The target was YcgL domain-containing protein ECA2367, or possibly one domain of it: MFCVIYRSVKRDQTYLYVEKKDDFSRVPEELMKSFGAPQLAMVLPLNGRKKLANADIEKVKLALQEQGFYLQVPPPVESLLTTPV

The starting antibody Fv, with heavy (HC) and light (LC) chains each numbered sequentially: VH: EVQLQESGPSLVKPSQTLSLTCSVTGDSVTSGRWSWIRKFPGNKLEYMGYIYYSGNTDYHPSLKSRISITRDTSKNQYYLQLNSVTTEDTATYYCASGLLDVWGAGTTVTVSS VL: DIVLTQSPATLSVTPGDSVSLSCRASQSLFMLLHWYQQKSHESPRLLIKYAKSLESGIPSRFSGSGSGTDFTLSINSVETEDFGMYFCQQADFGPPTFGGGTKLEIK

Predicted starting complex, target first:
């Protein structure tokens, strides 16, 4: 099983995983609009156990199977504006 | 058609371990992923964790120190174990499919002396 | 964790009224927001996925709208079977989280 990973030009550190190169037919239209023009970043084999840098490979496999895509966003920026007591 | 059914005790004493079973029909517990969710008094829903097709688990960080989700593939069942329960663990417990589109009927567990 | 804030906490209506339920997210979800109904003594039932997509078998009086941080579930002409709890939910941004719910009750 392979996944194809695209980087967003509109949103930093945002990646879209699909099963087949250039096939976004299972991605919600409004998500693609917000994601922007996809830039091919990587083609990655998912057979055999490799860890992904910021994604659980089991989550990615099941998301691809169940919904046809996986969206990787950056973690929320921690706010230093809150003042603990 | 996928169906899930929870079973287990309705009353557990504080500091004990809560153990629940989810029986799955219409699909295999070795396919996809399977979850536990609970609903507290006051209608708050909390995701607890998943068990994946591989047998690996992913737990909510707040429960990670005391939760265990396991399965028995020969019985097509998966299980919740929650250690060191308190009265704050009183809830209705649901098992659900990976997309959370199919849920069991739920089982109410009271933690009380 | 993503916080989902639902409002109002309770809506009291008469059958035949049209209503809107709000869900606000602590960060953009794009359109990756889902709606569930839970009637008394029943398990949750998926109504709408991806903000707007009506689940198979759900009556057309239900509709969803919104994207980003603000989402709305609308019910045109509420029927007696529609009373119960409504939850929004996300599962694509960290651990799955649910809103606090809106209770739809008979006036």
């Amino acid at each position: 099983m392979f996944c194809v990973i695209y980087r967003s030009v509109k949103r930093d550190q945002t990646y879209l995983y699909v099963e087949k190169k250039d096939d976004f037919s299972r991605v919600p239209e409004e998500l693609m609009k917000s994601f922007g023009a996809p830039q091919l970043a990587m083609v990655l084999p998912l057979n055999g156990r490799k860890k992904l840098a910021n994604a659980d490979i089991e989550k990615v496999k099941l998301a691809l199977q169940e919904q046809g895509f996986y969206l990787q966003v950056p973690p929320p920026v921690e706010s230093l504006l809150t003042t603990p007591v | 058609e996928v169906q899930l059914q929870e079973s287990g005790p309705s009353l557990v004493k504080p500091s004990q371990t809560l153990s629940l079973t989810c029986s799955v029909t219409g699909d295999s517990v070795t396919s996809g992923r399977w979850s536990w969710i609970r609903k507290f008094p006051g209608n708050k829903l909390e995701y607890m964790g998943y068990i994946y097709y591989s047998g690996n688990t992913d737990y909510h960080p707040s429960l990670k120190s005391r939760i265990s989700i396991t399965r028995d593939t020969s019985k097509n069942q998966y299980y919740l174990q929650l250690n060191s329960v308190t009265t704050e663990d009183t809830a209705t417990y649901y098992c659900a499919s990976g997309l959370l589109d199919v849920w069991g009927a739920g089982t109410t567990v009271t933690v009380s002396s | 964790d993503i916080v989902l804030t639902q409002s109002p906490a309770t809506l009291s209506v008469t059958p035949g009224d049209s209503v809107s339920l709000s869900c606000r997210a602590s960060q953009s979800l794009f359109m990756l927001l889902h709606w569930y109904q839970q009637k008394s003594h029943e398990s949750p039932r998926l109504l709408i996925k991806y903000a707007k997509s009506l689940e198979s078998g759900i009556p057309s009086r239900f509709s969803g709208s919104g994207s980003g941080t603000d989402f709305t579930l609308s019910i045109n002409s509420v029927e007696t079977e529609d009373f119960g709890m409504y939850f929004c939910q996300q599962a694509d941004f960290g651990p799955p989280t649910f809103g606090g719910g809106t209770k739809l009750e008979i006036k």

Every structure and outcome here is a computed prediction, not a laboratory measurement.

The first variant carried LC p.Gly94Asp, at a CDR-L3 glycine that made no lasting contact with the target. It ranked lower than the starting design, which remained the running best. No reliable binding pose emerged, so contacts could not explain the loss. Glycine allows backbone angles that other residues resist, and the loop may have needed that freedom.

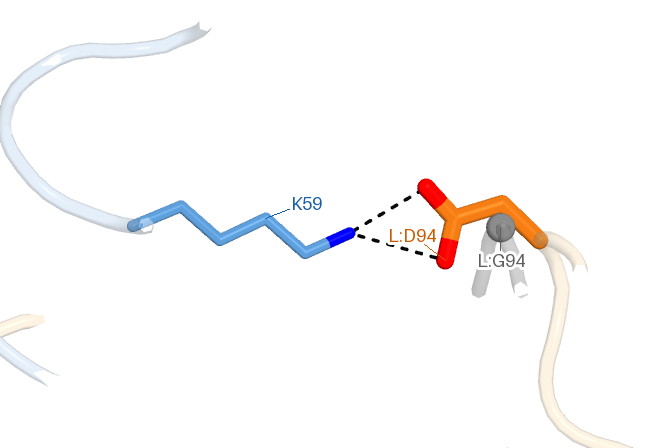
LC p.Gly94Asp is shown with target Lys59, with the old side chain in gray, the new one in orange and the target in blue. Dashes in these pictures mark polar contacts in a single prediction; the text goes by what most predictions agree on, which may be fewer bonds.

HC p.Asn56His/LC p.Phe30Trp changed both chains. HC Asn56, in CDR-H2, had touched and hydrogen-bonded to target Glu58, while LC Phe30, in CDR-L1, had lain against target Arg11, Leu31, Ser34 and Leu71. Predicted binding was reduced. The placement of the antibody became uncertain, and the loss could not be assigned to either mutation.

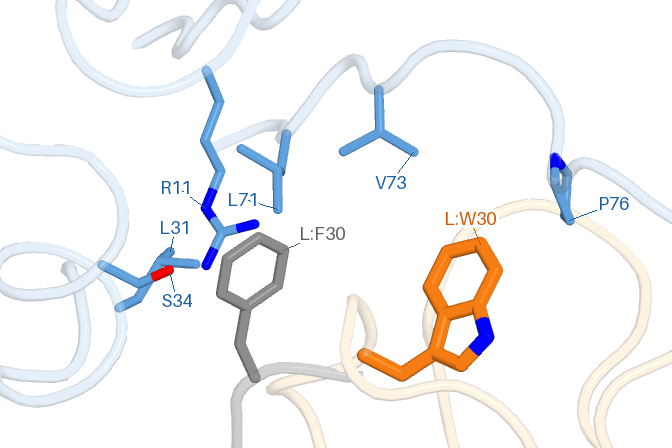
LC p.Phe30Trp is shown with target Arg11, Leu31, Ser34, Leu71, Val73 and Pro76.

In HC p.Gly32Ser/LC p.Phe30Val, the same phenylalanine was replaced together with a CDR-H1 glycine that had grazed target Leu62 and Glu66. The modelled interaction got weaker, and no dependable pose was found. Valine may have been too short to fill the ring's place, although the serine could also have contributed.

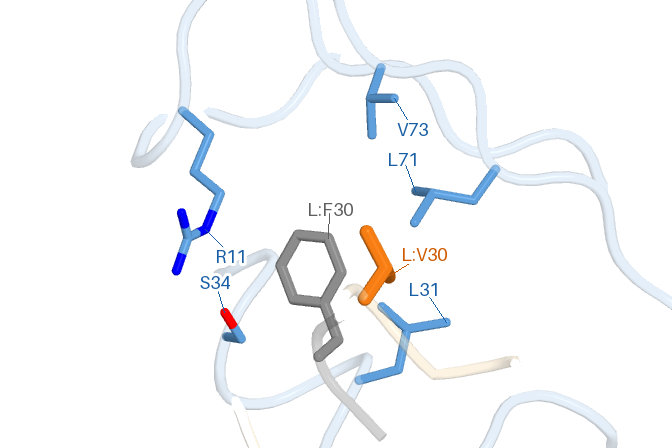
LC p.Phe30Val, overlaid on the earlier design's pose, is shown with target Arg11, Leu31, Ser34, Leu71 and Val73.

HC p.Tyr53Trp enlarged a CDR-H2 ring that had rested on Leu62, in a target helix. This variant ranked lower. Without a trustworthy pose, it was unclear whether the added bulk or the missing hydroxyl mattered.

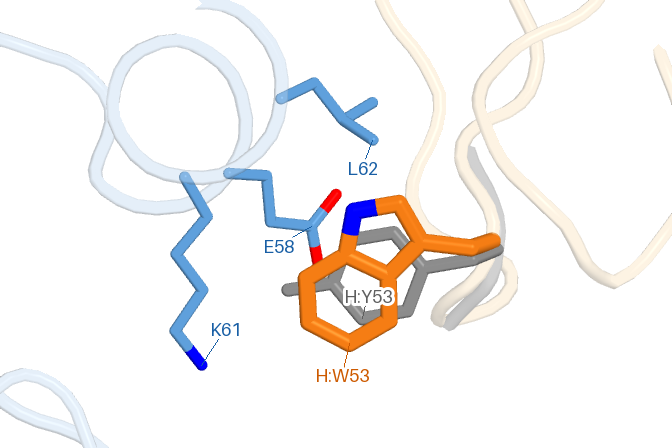
HC p.Tyr53Trp, overlaid on the earlier design's pose, is shown with target Glu58, Lys61 and Leu62.

HC p.Tyr53Leu put an aliphatic side chain in place of that tyrosine beside target Leu62. The result was a predicted loss, again with the complex poorly defined. Since both a larger and a smaller hydrophobic residue had fallen short, tyrosine's particular shape or polar tip probably suited the site.

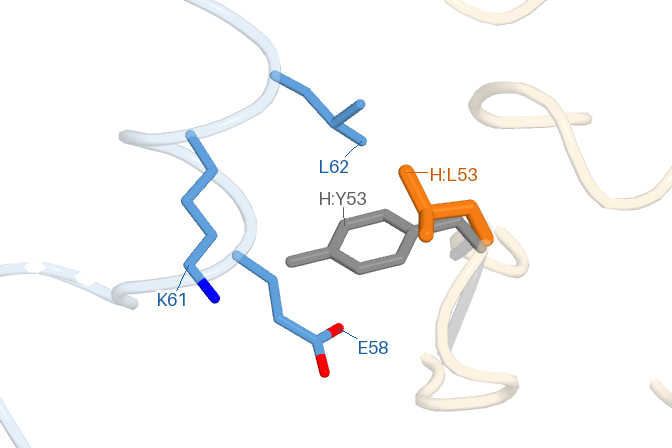
HC p.Tyr53Leu, overlaid on the earlier design's pose, is shown with target Glu58, Lys61 and Leu62.

HC p.Arg33Lys kept the charge of a CDR-H1 residue that had leaned on target Leu62 and formed a salt bridge with target Glu66. Predicted binding was reduced, and no convincing pose remained. Charge alone seemed insufficient: arginine reaches farther than lysine, and its flat guanidinium group can both cover a nonpolar surface and pair with a carboxylate.

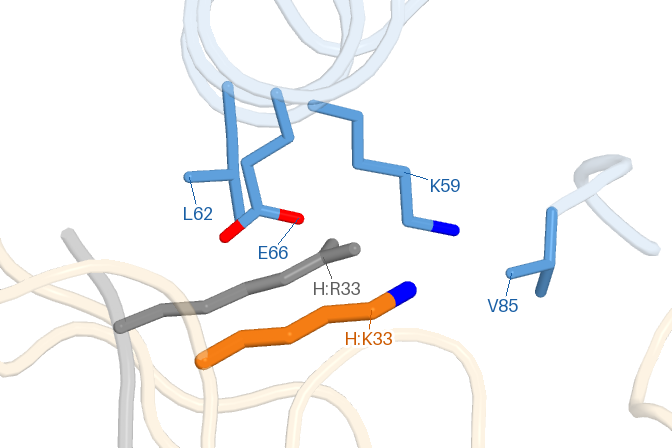
HC p.Arg33Lys is shown with target Lys59, Leu62, Glu66 and Val85.

LC p.Phe30Leu changed only the ring that had met target Arg11, Leu31, Ser34 and Leu71. It ranked lower than the starting design. The new contacts could not be established, but the result suggested, as the valine variant had, that this patch needed a broader side chain.

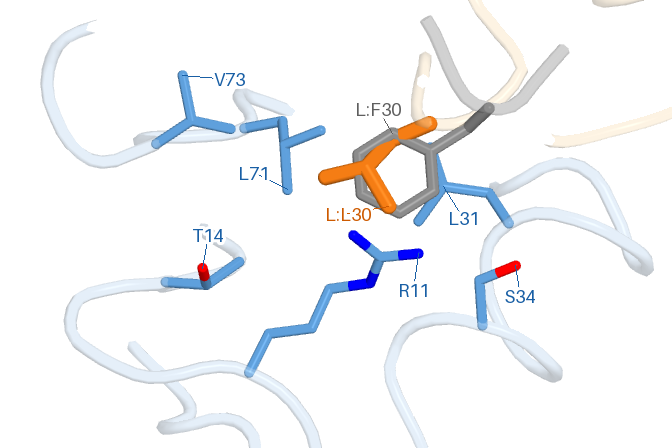
LC p.Phe30Leu is shown with target Arg11, Thr14, Leu31, Ser34, Leu71 and Val73.

HC p.Leu99Pro/LC p.Asp92Leu altered both CDR3 loops. HC Leu99 had pressed against target Glu66, and LC Asp92 had only brushed target Gln67 and Leu71. The modelled interaction got stronger, and this variant became the running best.

HC Pro99 made little contact with Glu66, whereas LC Leu92 settled against target Leu71 and Val73. Elsewhere, LC Ile2 and LC Gln27 reached target Pro76, and LC Tyr50 added packing against target Gln67. Exchanging a carboxylate for a hydrocarbon beside nonpolar residues plausibly helped, since burying an unpaired charge is costly, but the two mutations were not tested separately.

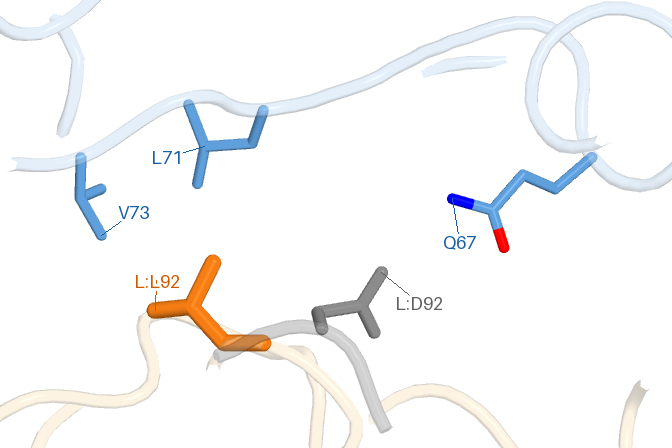
LC p.Asp92Leu is shown with target Gln67, Leu71 and Val73.

On this background, HC p.Tyr52Lys/LC p.Phe93Val replaced two aromatic residues. HC Tyr52, in CDR-H2, had covered target Glu58, Lys59 and Leu62, and LC Phe93, in CDR-L3, had touched target Val73 and Pro76. A large predicted loss followed, with no credible pose. Both changes removed packing surface, and the lysine might also have been repelled by target Lys59, but their shares were unknown.

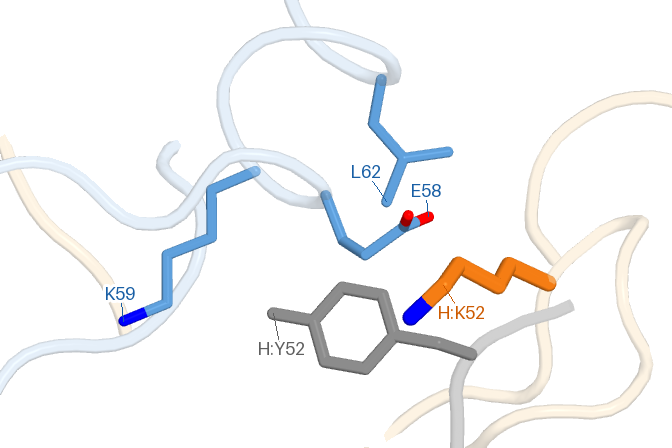
HC p.Tyr52Lys is shown with target Glu58, Lys59 and Leu62.

LC p.Tyr50Phe removed the hydroxyl from a CDR-L2 residue that had contacted target Pro28 and Gln67 and hydrogen-bonded to the latter. Predicted binding was improved, and the mutation joined the running best.

The phenylalanine gave up the hydrogen bond but kept both neighbors and also met target Phe69. LC Ile2 lost contact with target Pro76, as did LC Phe30 with target Leu31. The ring may have sat more comfortably between proline and phenylalanine once it had no polar group to satisfy.

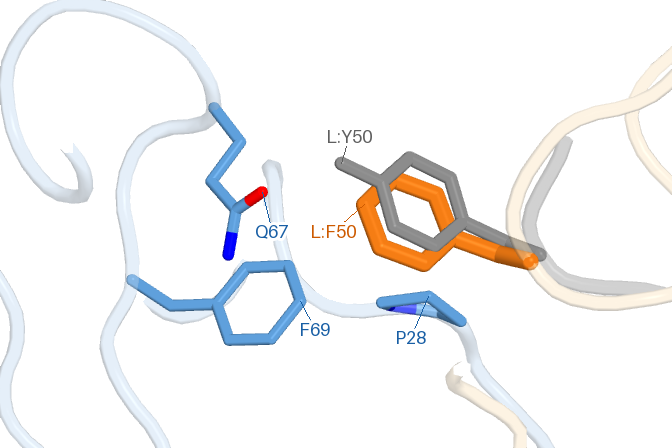
LC p.Tyr50Phe is shown with target Pro28, Gln67 and Phe69.

LC p.Phe30Trp was next tried alone, at a ring that now touched target Arg11, Ser34, Leu71 and Val73. The variant ranked higher and was carried forward as the running best.

The tryptophan kept those contacts and extended to target Thr14, Leu31 and Phe35. Its larger indole probably filled the patch more completely, consistent with the losses seen with leucine and valine. The same mutation had been part of a lower-ranked pair with HC p.Asn56His, so either that partner or the earlier background may have masked its value.

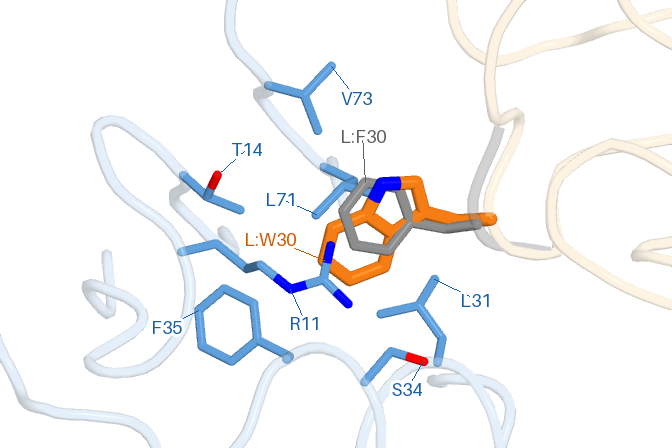
LC p.Phe30Trp is shown with target Arg11, Thr14, Leu31, Ser34, Phe35, Leu71 and Val73.

LC p.Leu92Pro replaced the leucine lying against target Leu71 and Val73. The modelled interaction got much weaker. Proline made no persistent contact, and new packing of LC Leu32 against target Leu31 and Leu71 did not compensate. The position apparently needed a projecting nonpolar side chain, and proline may also have distorted the loop.

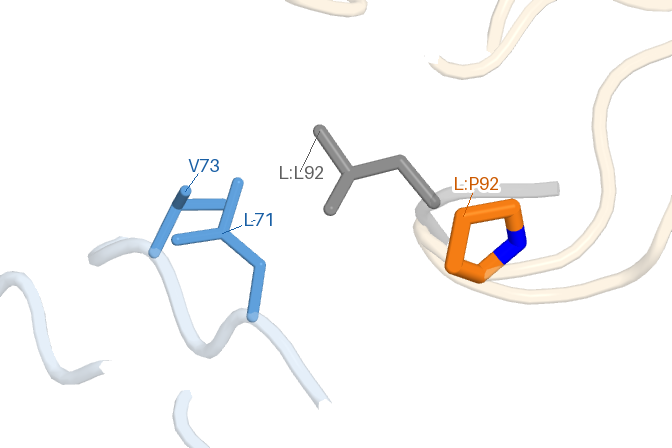
LC p.Leu92Pro is shown with target Leu71 and Val73.

HC p.Tyr53Trp was revisited on the running best, where the tyrosine touched target Glu58 and Leu62. It ranked lower. The tryptophan retained both contacts and added target Lys61, so the contacts did not explain the loss. Touching more of the target was no guarantee of a better fit.

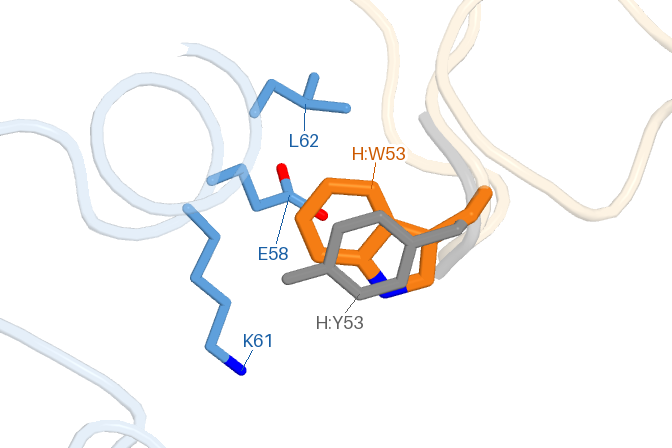
HC p.Tyr53Trp is shown with target Glu58, Lys61 and Leu62.

HC p.Tyr53Trp/LC p.Met31Ile combined that mutation with one at a CDR-L1 methionine that had lain along target Glu30 and Leu31. Predicted binding was reduced. The isoleucine kept those neighbors and added target Pro28, while the tryptophan touched target Lys61 and Leu62 but left Glu58. Because the tryptophan had already caused a loss alone, the isoleucine's own effect remained uncertain.

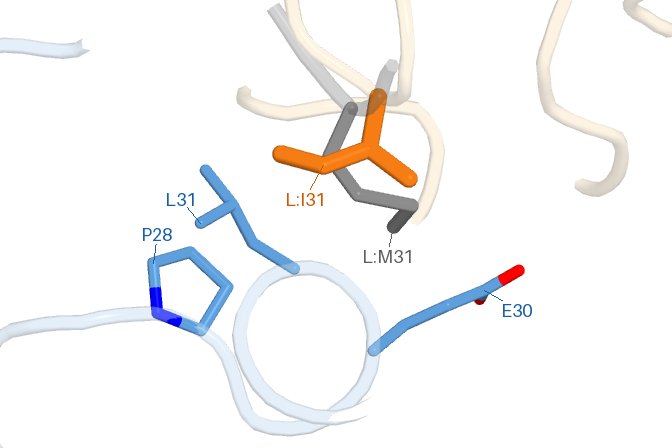
LC p.Met31Ile is shown with target Pro28, Glu30 and Leu31.

HC p.Tyr53Trp/p.Asn56His changed two CDR-H2 residues: the tyrosine on target Glu58 and Leu62, and the asparagine hydrogen-bonded to Glu58. The pair gave a predicted loss. The histidine still touched Glu58 but made no hydrogen bond, and the tryptophan merely skimmed target Gln65. HC Tyr52 also left Glu58 and hydrogen-bonded to Gln65. Together, the mutations seemed to loosen the loop's hold on the glutamate.

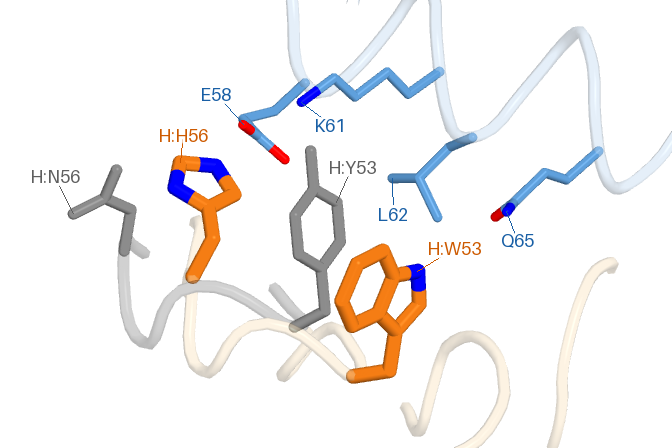
HC p.Tyr53Trp/p.Asn56His is shown with target Glu58, Lys61, Leu62 and Gln65.

LC p.Leu32Gly removed a CDR-L1 side chain that had only light contact with target Leu31, Phe69 and Leu71. The variant ranked far lower. Glycine had no stable contact, and LC Leu92 lost its packing on target Leu71, although LC Lys52 gained some against target Glu30. The original leucine had probably supported its neighbors and helped shape the nonpolar binding surface.

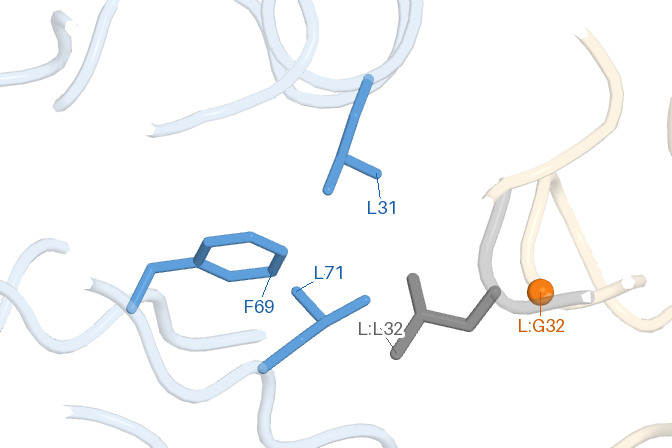
LC p.Leu32Gly is shown with target Leu31, Phe69 and Leu71.

LC p.Phe93Tyr added a hydroxyl to the ring resting on target Val73. Predicted binding was essentially unchanged, and the running best kept its phenylalanine. The tyrosine also reached target Pro75 and Pro76, but these contacts in a proline-rich stretch apparently added little.

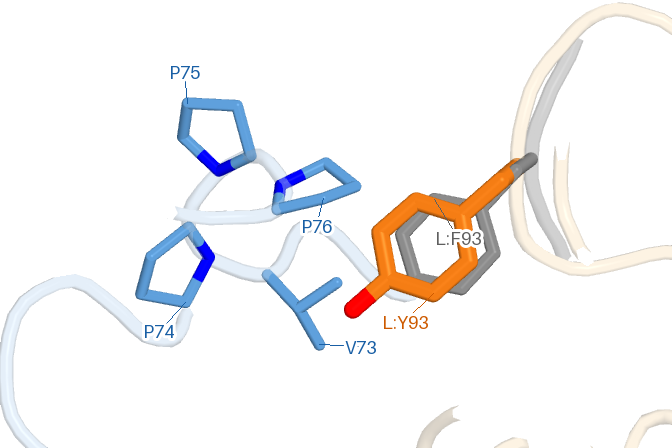
LC p.Phe93Tyr is shown with target Val73, Pro74, Pro75 and Pro76.

HC p.Ser54Asp/LC p.Phe50Tyr replaced a CDR-H2 serine hydrogen-bonded to target Glu58 and restored the hydroxyl on the ring contacting target Pro28, Gln67 and Phe69. Predicted binding was sharply reduced.

The aspartate placed a negative charge beside Glu58. HC Asn56 lost both its hydrogen bond and its packing there, although HC Tyr53 formed a hydrogen bond to the glutamate. LC Tyr50 hydrogen-bonded to Gln67 again and touched Pro28 and Phe69. Charge repulsion probably contributed, but the reversion also undid an earlier predicted gain, so the aspartate could not take all the blame.

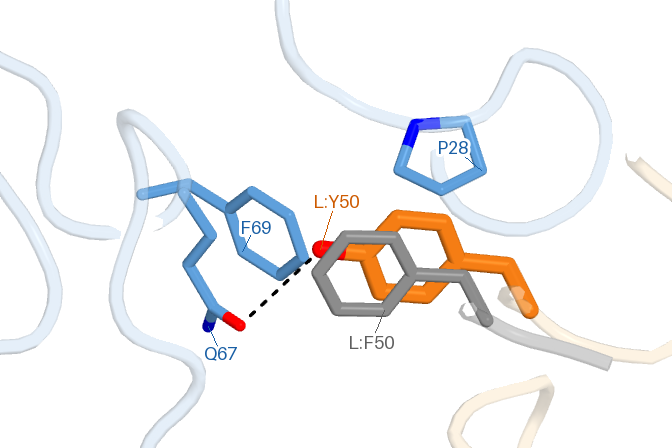
LC p.Phe50Tyr is shown with target Pro28, Gln67 and Phe69.

The best design overall carried HC p.Leu99Pro/LC p.Phe30Trp/LC p.Tyr50Phe/LC p.Asp92Leu. It ranked far higher than the starting design, and its interface was predicted with moderate confidence.

Its sequence was: VH: EVQLQESGPSLVKPSQTLSLTCSVTGDSVTSGRWSWIRKFPGNKLEYMGYIYYSGNTDYHPSLKSRISITRDTSKNQYYLQLNSVTTEDTATYYCASGPLDVWGAGTTVTVSS VL: DIVLTQSPATLSVTPGDSVSLSCRASQSLWMLLHWYQQKSHESPRLLIKFAKSLESGIPSRFSGSGSGTDFTLSINSVETEDFGMYFCQQALFGPPTFGGGTKLEIK

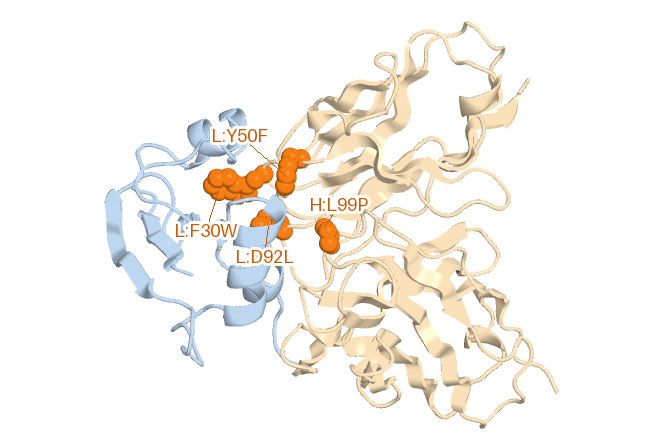
The whole final complex is shown with the target in pale blue, the binder in pale orange and the side chains that differ from the start as orange spheres.

On the light-chain side, the predictions favored broad nonpolar packing. They preferred tryptophan at LC 30 to cover the patch around target Leu31, Phe35, Leu71 and Val73, and phenylalanine at LC 50 against target Pro28 and Phe69. Leucine suited LC 92, beside target Leu71 and Val73, and also LC 32, in a supporting role. Either phenylalanine or tyrosine served at LC 93. At the edge, target Glu30 formed a salt bridge with LC Lys52 and a hydrogen bond with framework LC Ser67, though neither position was varied.

On the heavy-chain side, the predictions favored keeping the residues that matched the target's charged helical surface. These were arginine at HC 33 for target Glu66, tyrosines at HC 52 and 53 over target Leu62, and the neutral hydrogen-bond donors HC Ser54 and HC Asn56 for target Glu58. The evidence for HC 52, 54 and 56 came only from paired mutations, and the salt bridge between HC Asp58 and target Lys59 went untested.

The predictions disfavored smaller aliphatic residues at LC 30, glycine at LC 32, proline at LC 92, aspartate at LC 94, lysine at HC 33, and tryptophan or leucine at HC 53. An acidic side chain beside target Glu58 was probably also one to avoid.